# Mutating a minibinder against S-adenosylmethionine decarboxylase

The surface that this binder covered on S-adenosylmethionine decarboxylase was a largely helical patch, with leucine, valine and aromatic side chains bordered by charged residues, most of them acidic. The binder, 63 residues long, lay against it with two helices.

Target sequence: MGVVAIKQIEPAQEVWGIASSIDIYDCDPDKIRDADYIKNFVRDLCDLIDMKRFGETQVVHFGEDEKVAGFSMVQLIETSLISAHFANMTNTTYLDVFSCKPYDPEVVKNFAAGYFGGSTTNINVTYRK

Starting binder sequence: SIRERRRAVRKMKILARRFLAQTIAELAEAEARGESEETVEYARRRVRRAKRLLPMVRRIAAQ

This is the structural model for those sequences.
């Protein structure tokens, strides 16, 4: 019986959460160097995908090592978190969104890329169990 | 892919319109309950944010 050799069904598994790692290249340098603009992005993203923010958005500039210098951002959201690093040298945004509440990673990627004016992106999505 | 992007931007527009509808309803409820001036103004600011988000989403979708 040669016809039954293929796997037809993966085991059903409940997904605990969705983690998206999004790289956005060639961002607008003025936007990624503006702490208030970054805070507004987090607010608007959370409004768009219906995530409740907890506490203030933390945005901190690191400048000691020029190779990785730029703003870092962290935002706690209900049952989850959002973080990013905005690299000055390359104008690259490294965005991470982890949530137990379902969301569409392609929506997040396209919104973020448009928000920061990035021309190309890379995305990796992990379904946590 | 182009298909993935088209789907994502369509959903993005739907989500922005849903957020706007939600903020309008929240403001109406706050007014109907006679909530404090501070609470009603907070709800008004959220409506204004939602009204700005929708055209931003449309611009992103057009890129």
């Amino acid at each position: 019986m040669g016809v039954v050799a293929i796997k037809q069904i993966e085991p059903a598994q409940e997904v605990w959460g969705i983690a998206s790692s999004i790289d956005i290249y060639d961002c607008d340098p003025d936007k990624i160097r503006d702490a208030d603009y970054i805070k507004n992005f987090v607010r608007d993203l959370c409004d768009l995908i219906d995530m409740k923010r907890f506490g203030e958005t933390q945005v901190v500039h690191f400048g000691e090592d020029e190779k990785v210098a730029g703003f870092s951002m962290v935002q706690l959201i209900e049952t989850s978190l959002i973080s990013a690093h905005f690299a000055n040298m390359t104008n690259t945004t490294y965005l991470d969104v982890f949530s137990c509440k379902p969301y569409d990673p392609e929506v997040v990627k396209n919104f973020a890329a448009g928000y920061f004016g990035g021309s190309t992106t890379n995305i990796n999505v992990t379904y946590r169990k | 892919s182009i298909r993935e992007r088209r789907r994502a931007v369509r959903k993005m527009k739907i989500l922005a319109r849903r957020f706007l509808a939600q903020t309008i309803a929240e403001l109406a409820e706050a007014e109907a309950r006679g909530e404090s001036e501070e609470t009603v103004e907070y709800a008004r600011r959220r409506v204004r944010r939602a009204k700005r988000l929708l055209p931003m989403v449309r611009r992103i979708a057009a890129q």

The binder's first helix ran past target residues D104, E106 and V107 toward L48 and D47, while its second covered target residues R43, D44, F111 and Y115. All structures and outcomes here were predicted by a structural model and, though plausible, have not been checked by experiment. Each variant was made from the best design so far and compared with it.

Variant 1. A16S with Q63E made the modelled interaction much weaker. Binder A16 had only grazed target L48, as the terminal Q63 had grazed target G114, yet the variant could not be placed reliably on the target. Serine is more polar than alanine and less suited to a helix, and glutamate adds negative charge, but such faint contacts did not reveal which mattered.

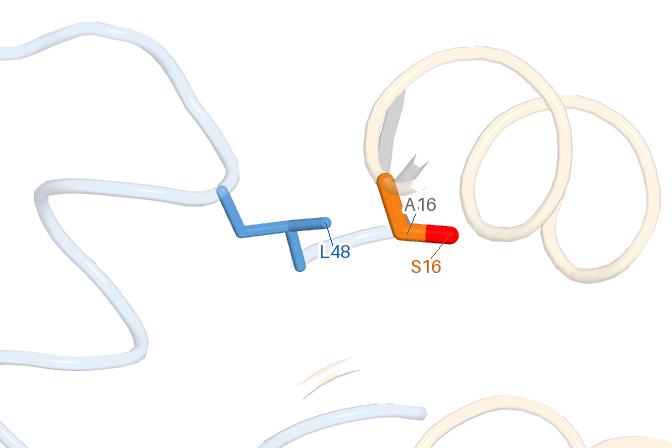
A16S beside target L48, with the old side chain in gray, the new one in orange and the target's residues in blue. These views use one predicted model apiece and draw its polar contacts as dashes; the text follows the consensus of the predictions, so the two can differ.

Variant 2. The I60L variant underperformed in silico by a wide margin. On the second helix, I60 had rested against target F111 and G114, and with leucine no dependable binding arrangement emerged. The two side chains are the same size but branch at different carbons, which suggests that shape mattered here as well as hydrophobicity.

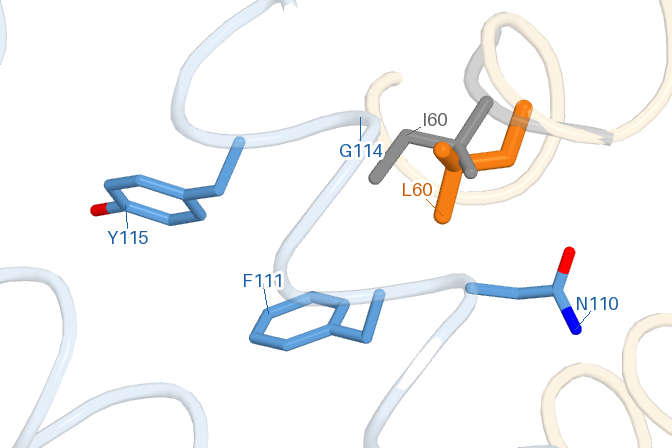
I60L overlaid on the earlier design's pose, with target N110, F111, G114 and Y115.

Variant 3. With M12V, the modelled interaction became far weaker. Binder M12 had reached from the first helix to target L48, V107, N110 and F111, and the variant had no well-defined position on the target. A short, branched valine probably could not span that patch as the long, flexible methionine had.

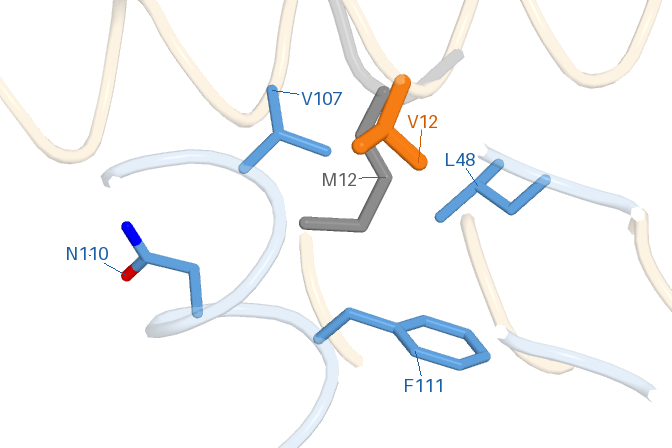
M12V overlaid on the earlier design's pose, with target L48, V107, N110 and F111.

Variant 4. A8V and Q63N together greatly underperformed in silico. Valine kept alanine's contacts with target E106 and V107 and added N110, while binder N63 made no lasting contact. Elsewhere, binder R7 gained a salt bridge to target D104, but binder M12 lost its packing against target L48. The new contacts may have been a poor trade for that hydrophobic one.

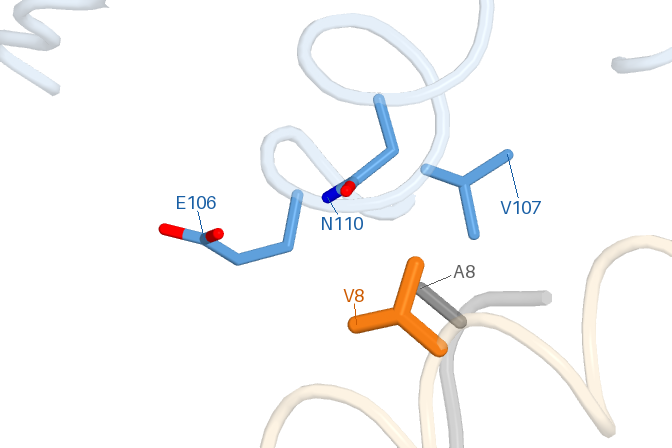
A8V with target E106, V107 and N110.

Variant 5. E4R weakened the modelled interaction sharply. Binder E4 had sat near the like-charged target E106, and arginine removed that repulsion and packed against the glutamate. However, the binder shifted, and its M12 again lost target L48. A sensible local change in charge seems to have disturbed the fit farther along the helix.

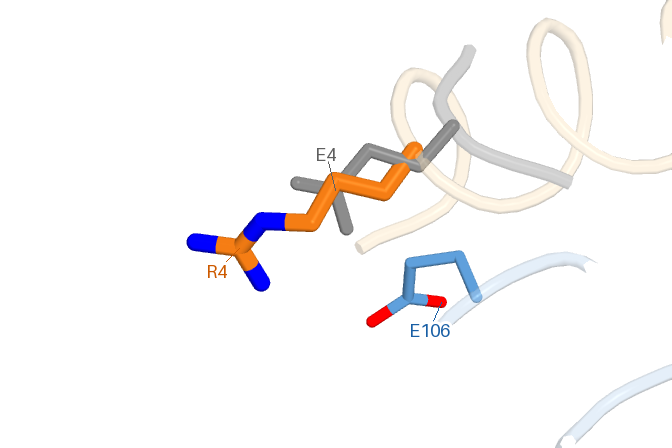
E4R with target E106.

Variant 6. R18K outperformed the starting design in silico and was carried forward. Neither arginine nor lysine at this first-helix position held a steady contact with the target, and both are positively charged. The contacts did not explain the gain.

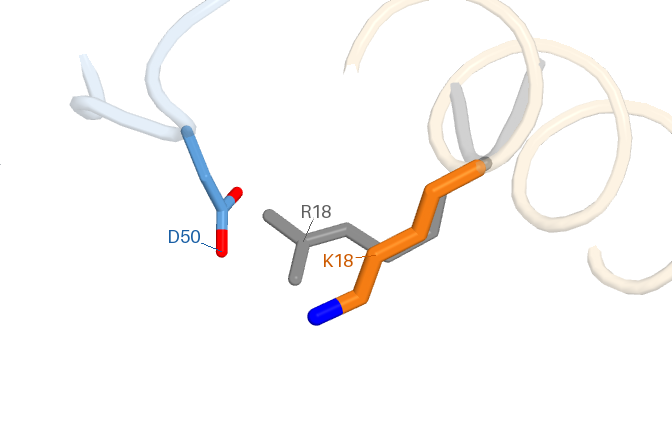
R18K with target D50.

Variant 7. Adding M56I left the modelled interaction much weaker than that of the best design so far. On the second helix, M56 had lain against target F111 and Y115, and the variant found no convincing bound position. Methionine can bend to fit aromatic rings, and the shorter, stiffer isoleucine may have given up packing that this version of the binder could not spare.

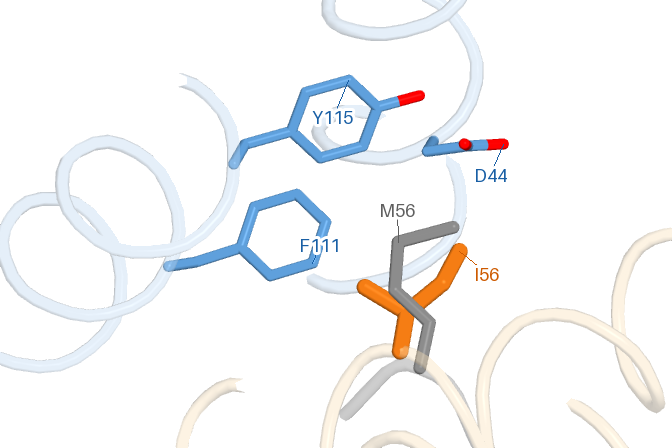
M56I overlaid on the earlier design's pose, with target D44, F111 and Y115.

Variant 8. The K11R variant underperformed heavily in silico. Binder K11 had packed against target D104 and V107 and formed a salt bridge with D104. Arginine preserved the charge, but the binder's placement became uncertain. Its broad, flat guanidinium group may have fitted less well than lysine's compact tip.

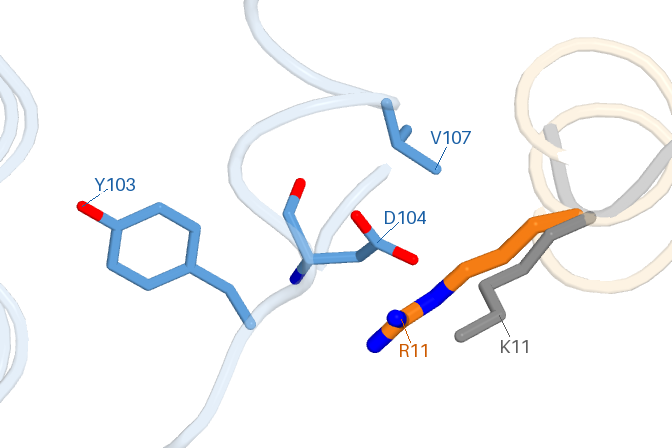
K11R overlaid on the earlier design's pose, with target Y103, D104 and V107.

Variant 9. When Q22K was combined with M56I, the modelled interaction got stronger, and both mutations were kept. Binder Q22 had only brushed target D50, whereas K22 formed a salt bridge with it. Binder I56 retained target Y115 but lost F111, while binder A8 gained target N110 and binder I60 gained target Y115. M56I alone had fared badly on the same parent in variant 7, so Q22K made the difference, plausibly by anchoring the first helix. Whether isoleucine added anything alongside it remained unknown.

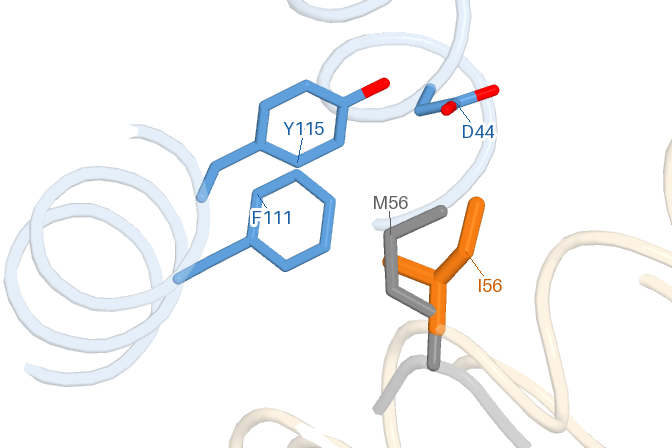
M56I with target D44, F111 and Y115.

Variant 10. L53R plus I60L fell far below the best design so far in silico. Binder L53 had nestled against target D44, L48 and F111, and binder I60 against target F111, G114 and Y115. No reliable complex was predicted for the variant. Arginine brought a charge to a mostly hydrophobic spot, and I60L had already done poorly alone, so either could have been responsible.

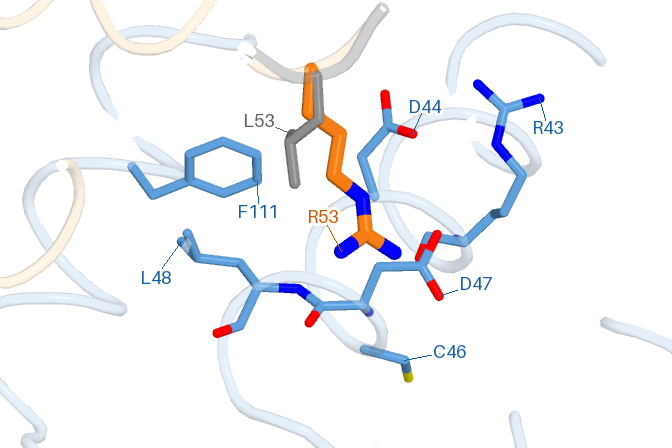
L53R overlaid on the earlier design's pose, with target residues including D44, L48 and F111.

Variant 11. After K22R and R49V, the modelled interaction was far weaker. Binder K22 had paired with target D50. Binder R49, though close to the like charges of target R43 and R53, had packed against R43 and formed a salt bridge with target D47. The variant could not be positioned with confidence. Valine cannot make a salt bridge, which offers one explanation, but the bulkier arginine at position 22 may also have contributed.

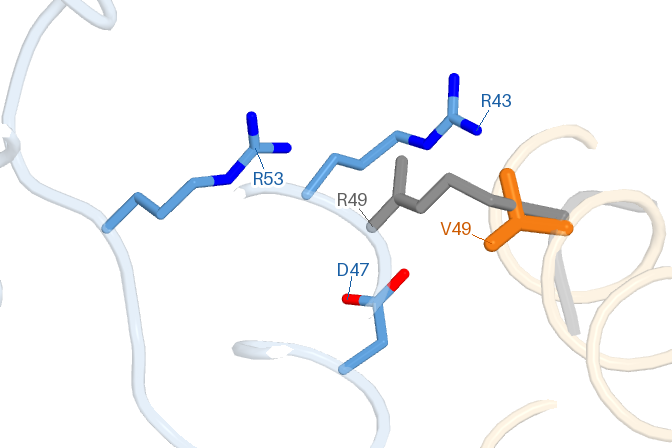
R49V overlaid on the earlier design's pose, with target R43, D47 and R53.

Variant 12. K11P with I56A underperformed severely in silico. Binder K11 had engaged target D104 and V107, and binder I56 had touched target Y115, but the variant lacked a credible binding mode. Proline removes the charge and tends to break a helix, while alanine offers little surface to an aromatic ring. Both were plausible causes.

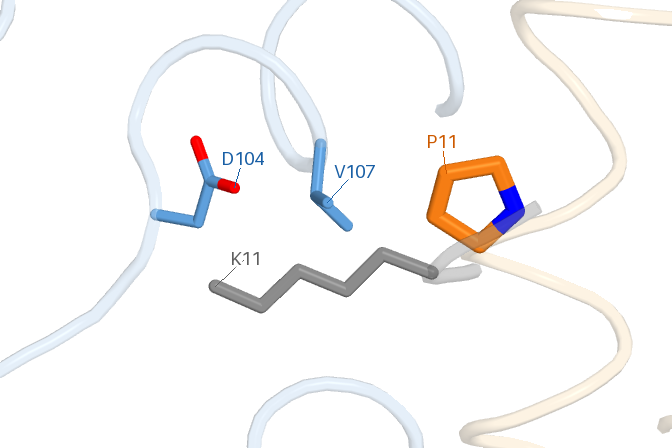
K11P with target D104 and V107.

Variant 13. V57I produced a much weaker modelled interaction. Binder V57 had packed against target F111, whereas the larger isoleucine only skimmed F111 and L48. Binder I56 picked up target F111, but binder A8, M12 and L53 lost target E106, V107 and L48, respectively. One extra carbon apparently altered how both helices sat on the surface.

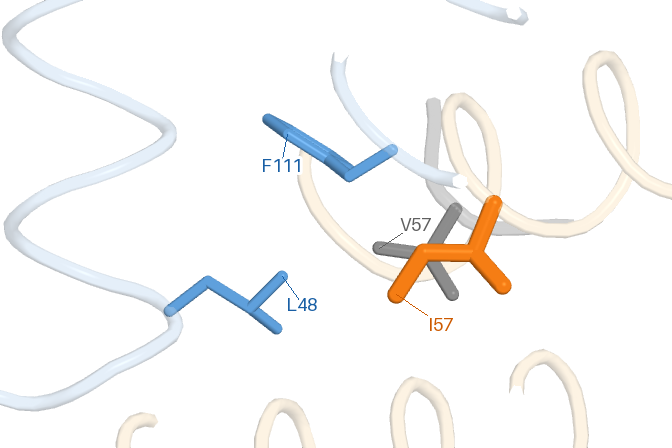
V57I with target L48 and F111.

Variant 14. The pair F19M and R49I underperformed in silico by a large margin. Both original binder residues had met target D47, F19 through packing and R49 through its salt bridge, and without them the binder had no clear placement. As in variant 11, a hydrophobic residue at position 49 accompanied a steep decline, which hinted at the value of the arginine without isolating it.

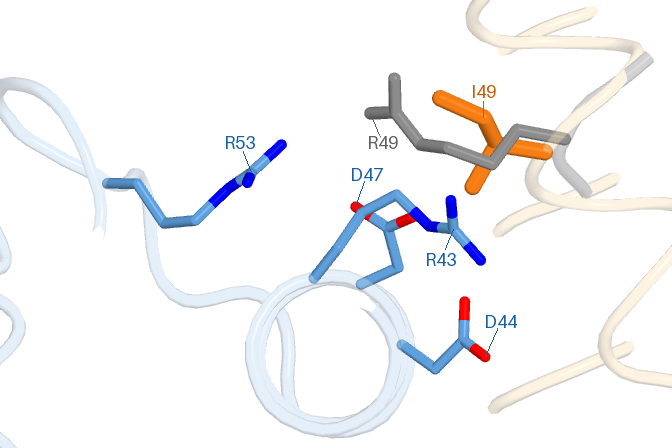
R49I overlaid on the earlier design's pose, with target R43, D44, D47 and R53.

Variant 15. E4L together with L53K greatly weakened the modelled interaction. Binder E4 had touched target M1 and lain near target E106, while binder L53 had covered target D44, L48 and F111. The variant gave no trustworthy bound structure. Burying a charge at position 53 was a likely cost, as in variant 10, although the other mutation tried at position 4 had also been harmful.

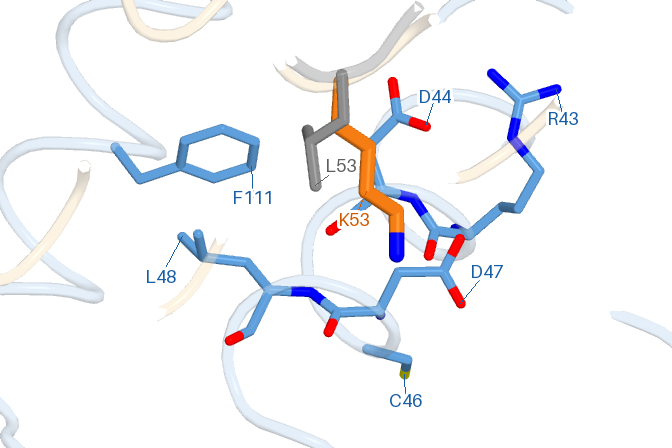
L53K overlaid on the earlier design's pose, with target residues including D44, L48 and F111.

Variant 16. F19H with R45E outperformed the best design so far in silico, and both were carried forward. Histidine kept the packing that phenylalanine had made against target D47 and added a hydrogen bond to its backbone. Binder position 45 had no stable target contact before or after. A polar ring plausibly suited this acidic edge, but R45E also lowered the binder's positive charge, and the two effects were not separated.

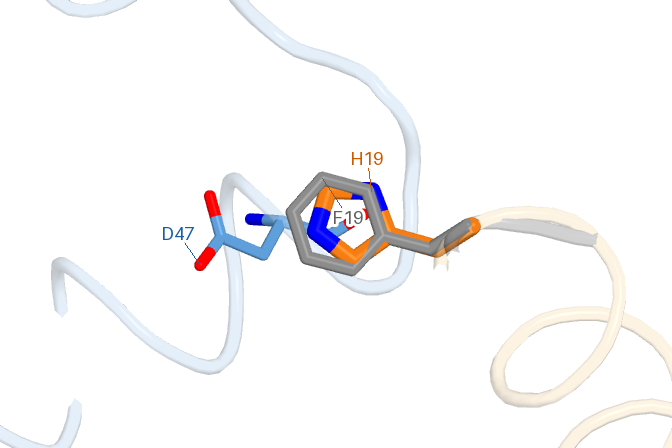
F19H with target D47.

Variant 17. With A8S and M12V, the modelled interaction got weaker. Serine formed hydrogen bonds to target N110 and the backbone of target E106, but where alanine had packed against E106, V107 and N110, it packed only against E106. Binder V12 kept target L48 and V107 and lost N110 and F111. The new hydrogen bonds seemingly did not repay the lost packing, in keeping with the poor showing of M12V in variant 3.

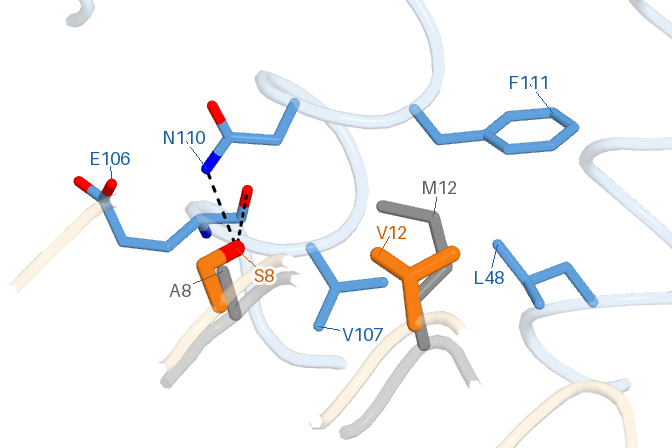
M12V and A8S with target L48, E106, V107, N110 and F111.

The best design overall was variant 16, which carried R18K, F19H, Q22K, R45E and M56I. It far outperformed the starting design in silico, and its interface was predicted with confidence.

Final binder sequence: SIRERRRAVRKMKILARKHLAKTIAELAEAEARGESEETVEYARERVRRAKRLLPIVRRIAAQ

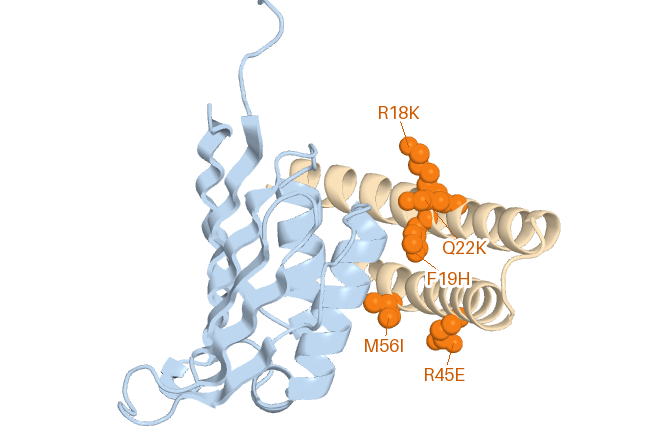
The whole final complex, with the target in pale blue, the binder in pale orange and the side chains that differ from the start as orange spheres.

Against this target, the predictions favored closely fitted hydrophobic side chains over target L48, V107, F111 and Y115. On the binder's first helix, that meant a small alanine at position 8, a long methionine at 12 and leucine at 15, which was never varied. On the second, it meant leucine at 53, valine at 57 and isoleucine at 60. Position 56 took methionine, or isoleucine when K22 was present.

Around that core, the predictions favored partners for the target's aspartates: binder K11 for target D104, binder K22 for target D50, and binder R49 and H19 for target D47. They argued against shortening binder M12 or pulling it away from target L48, and against even the conservative K11R, V57I and I60L. On the less certain evidence of paired mutations, they also disfavored a positive charge at binder position 53, a hydrophobic residue at 49 and a proline within the first helix.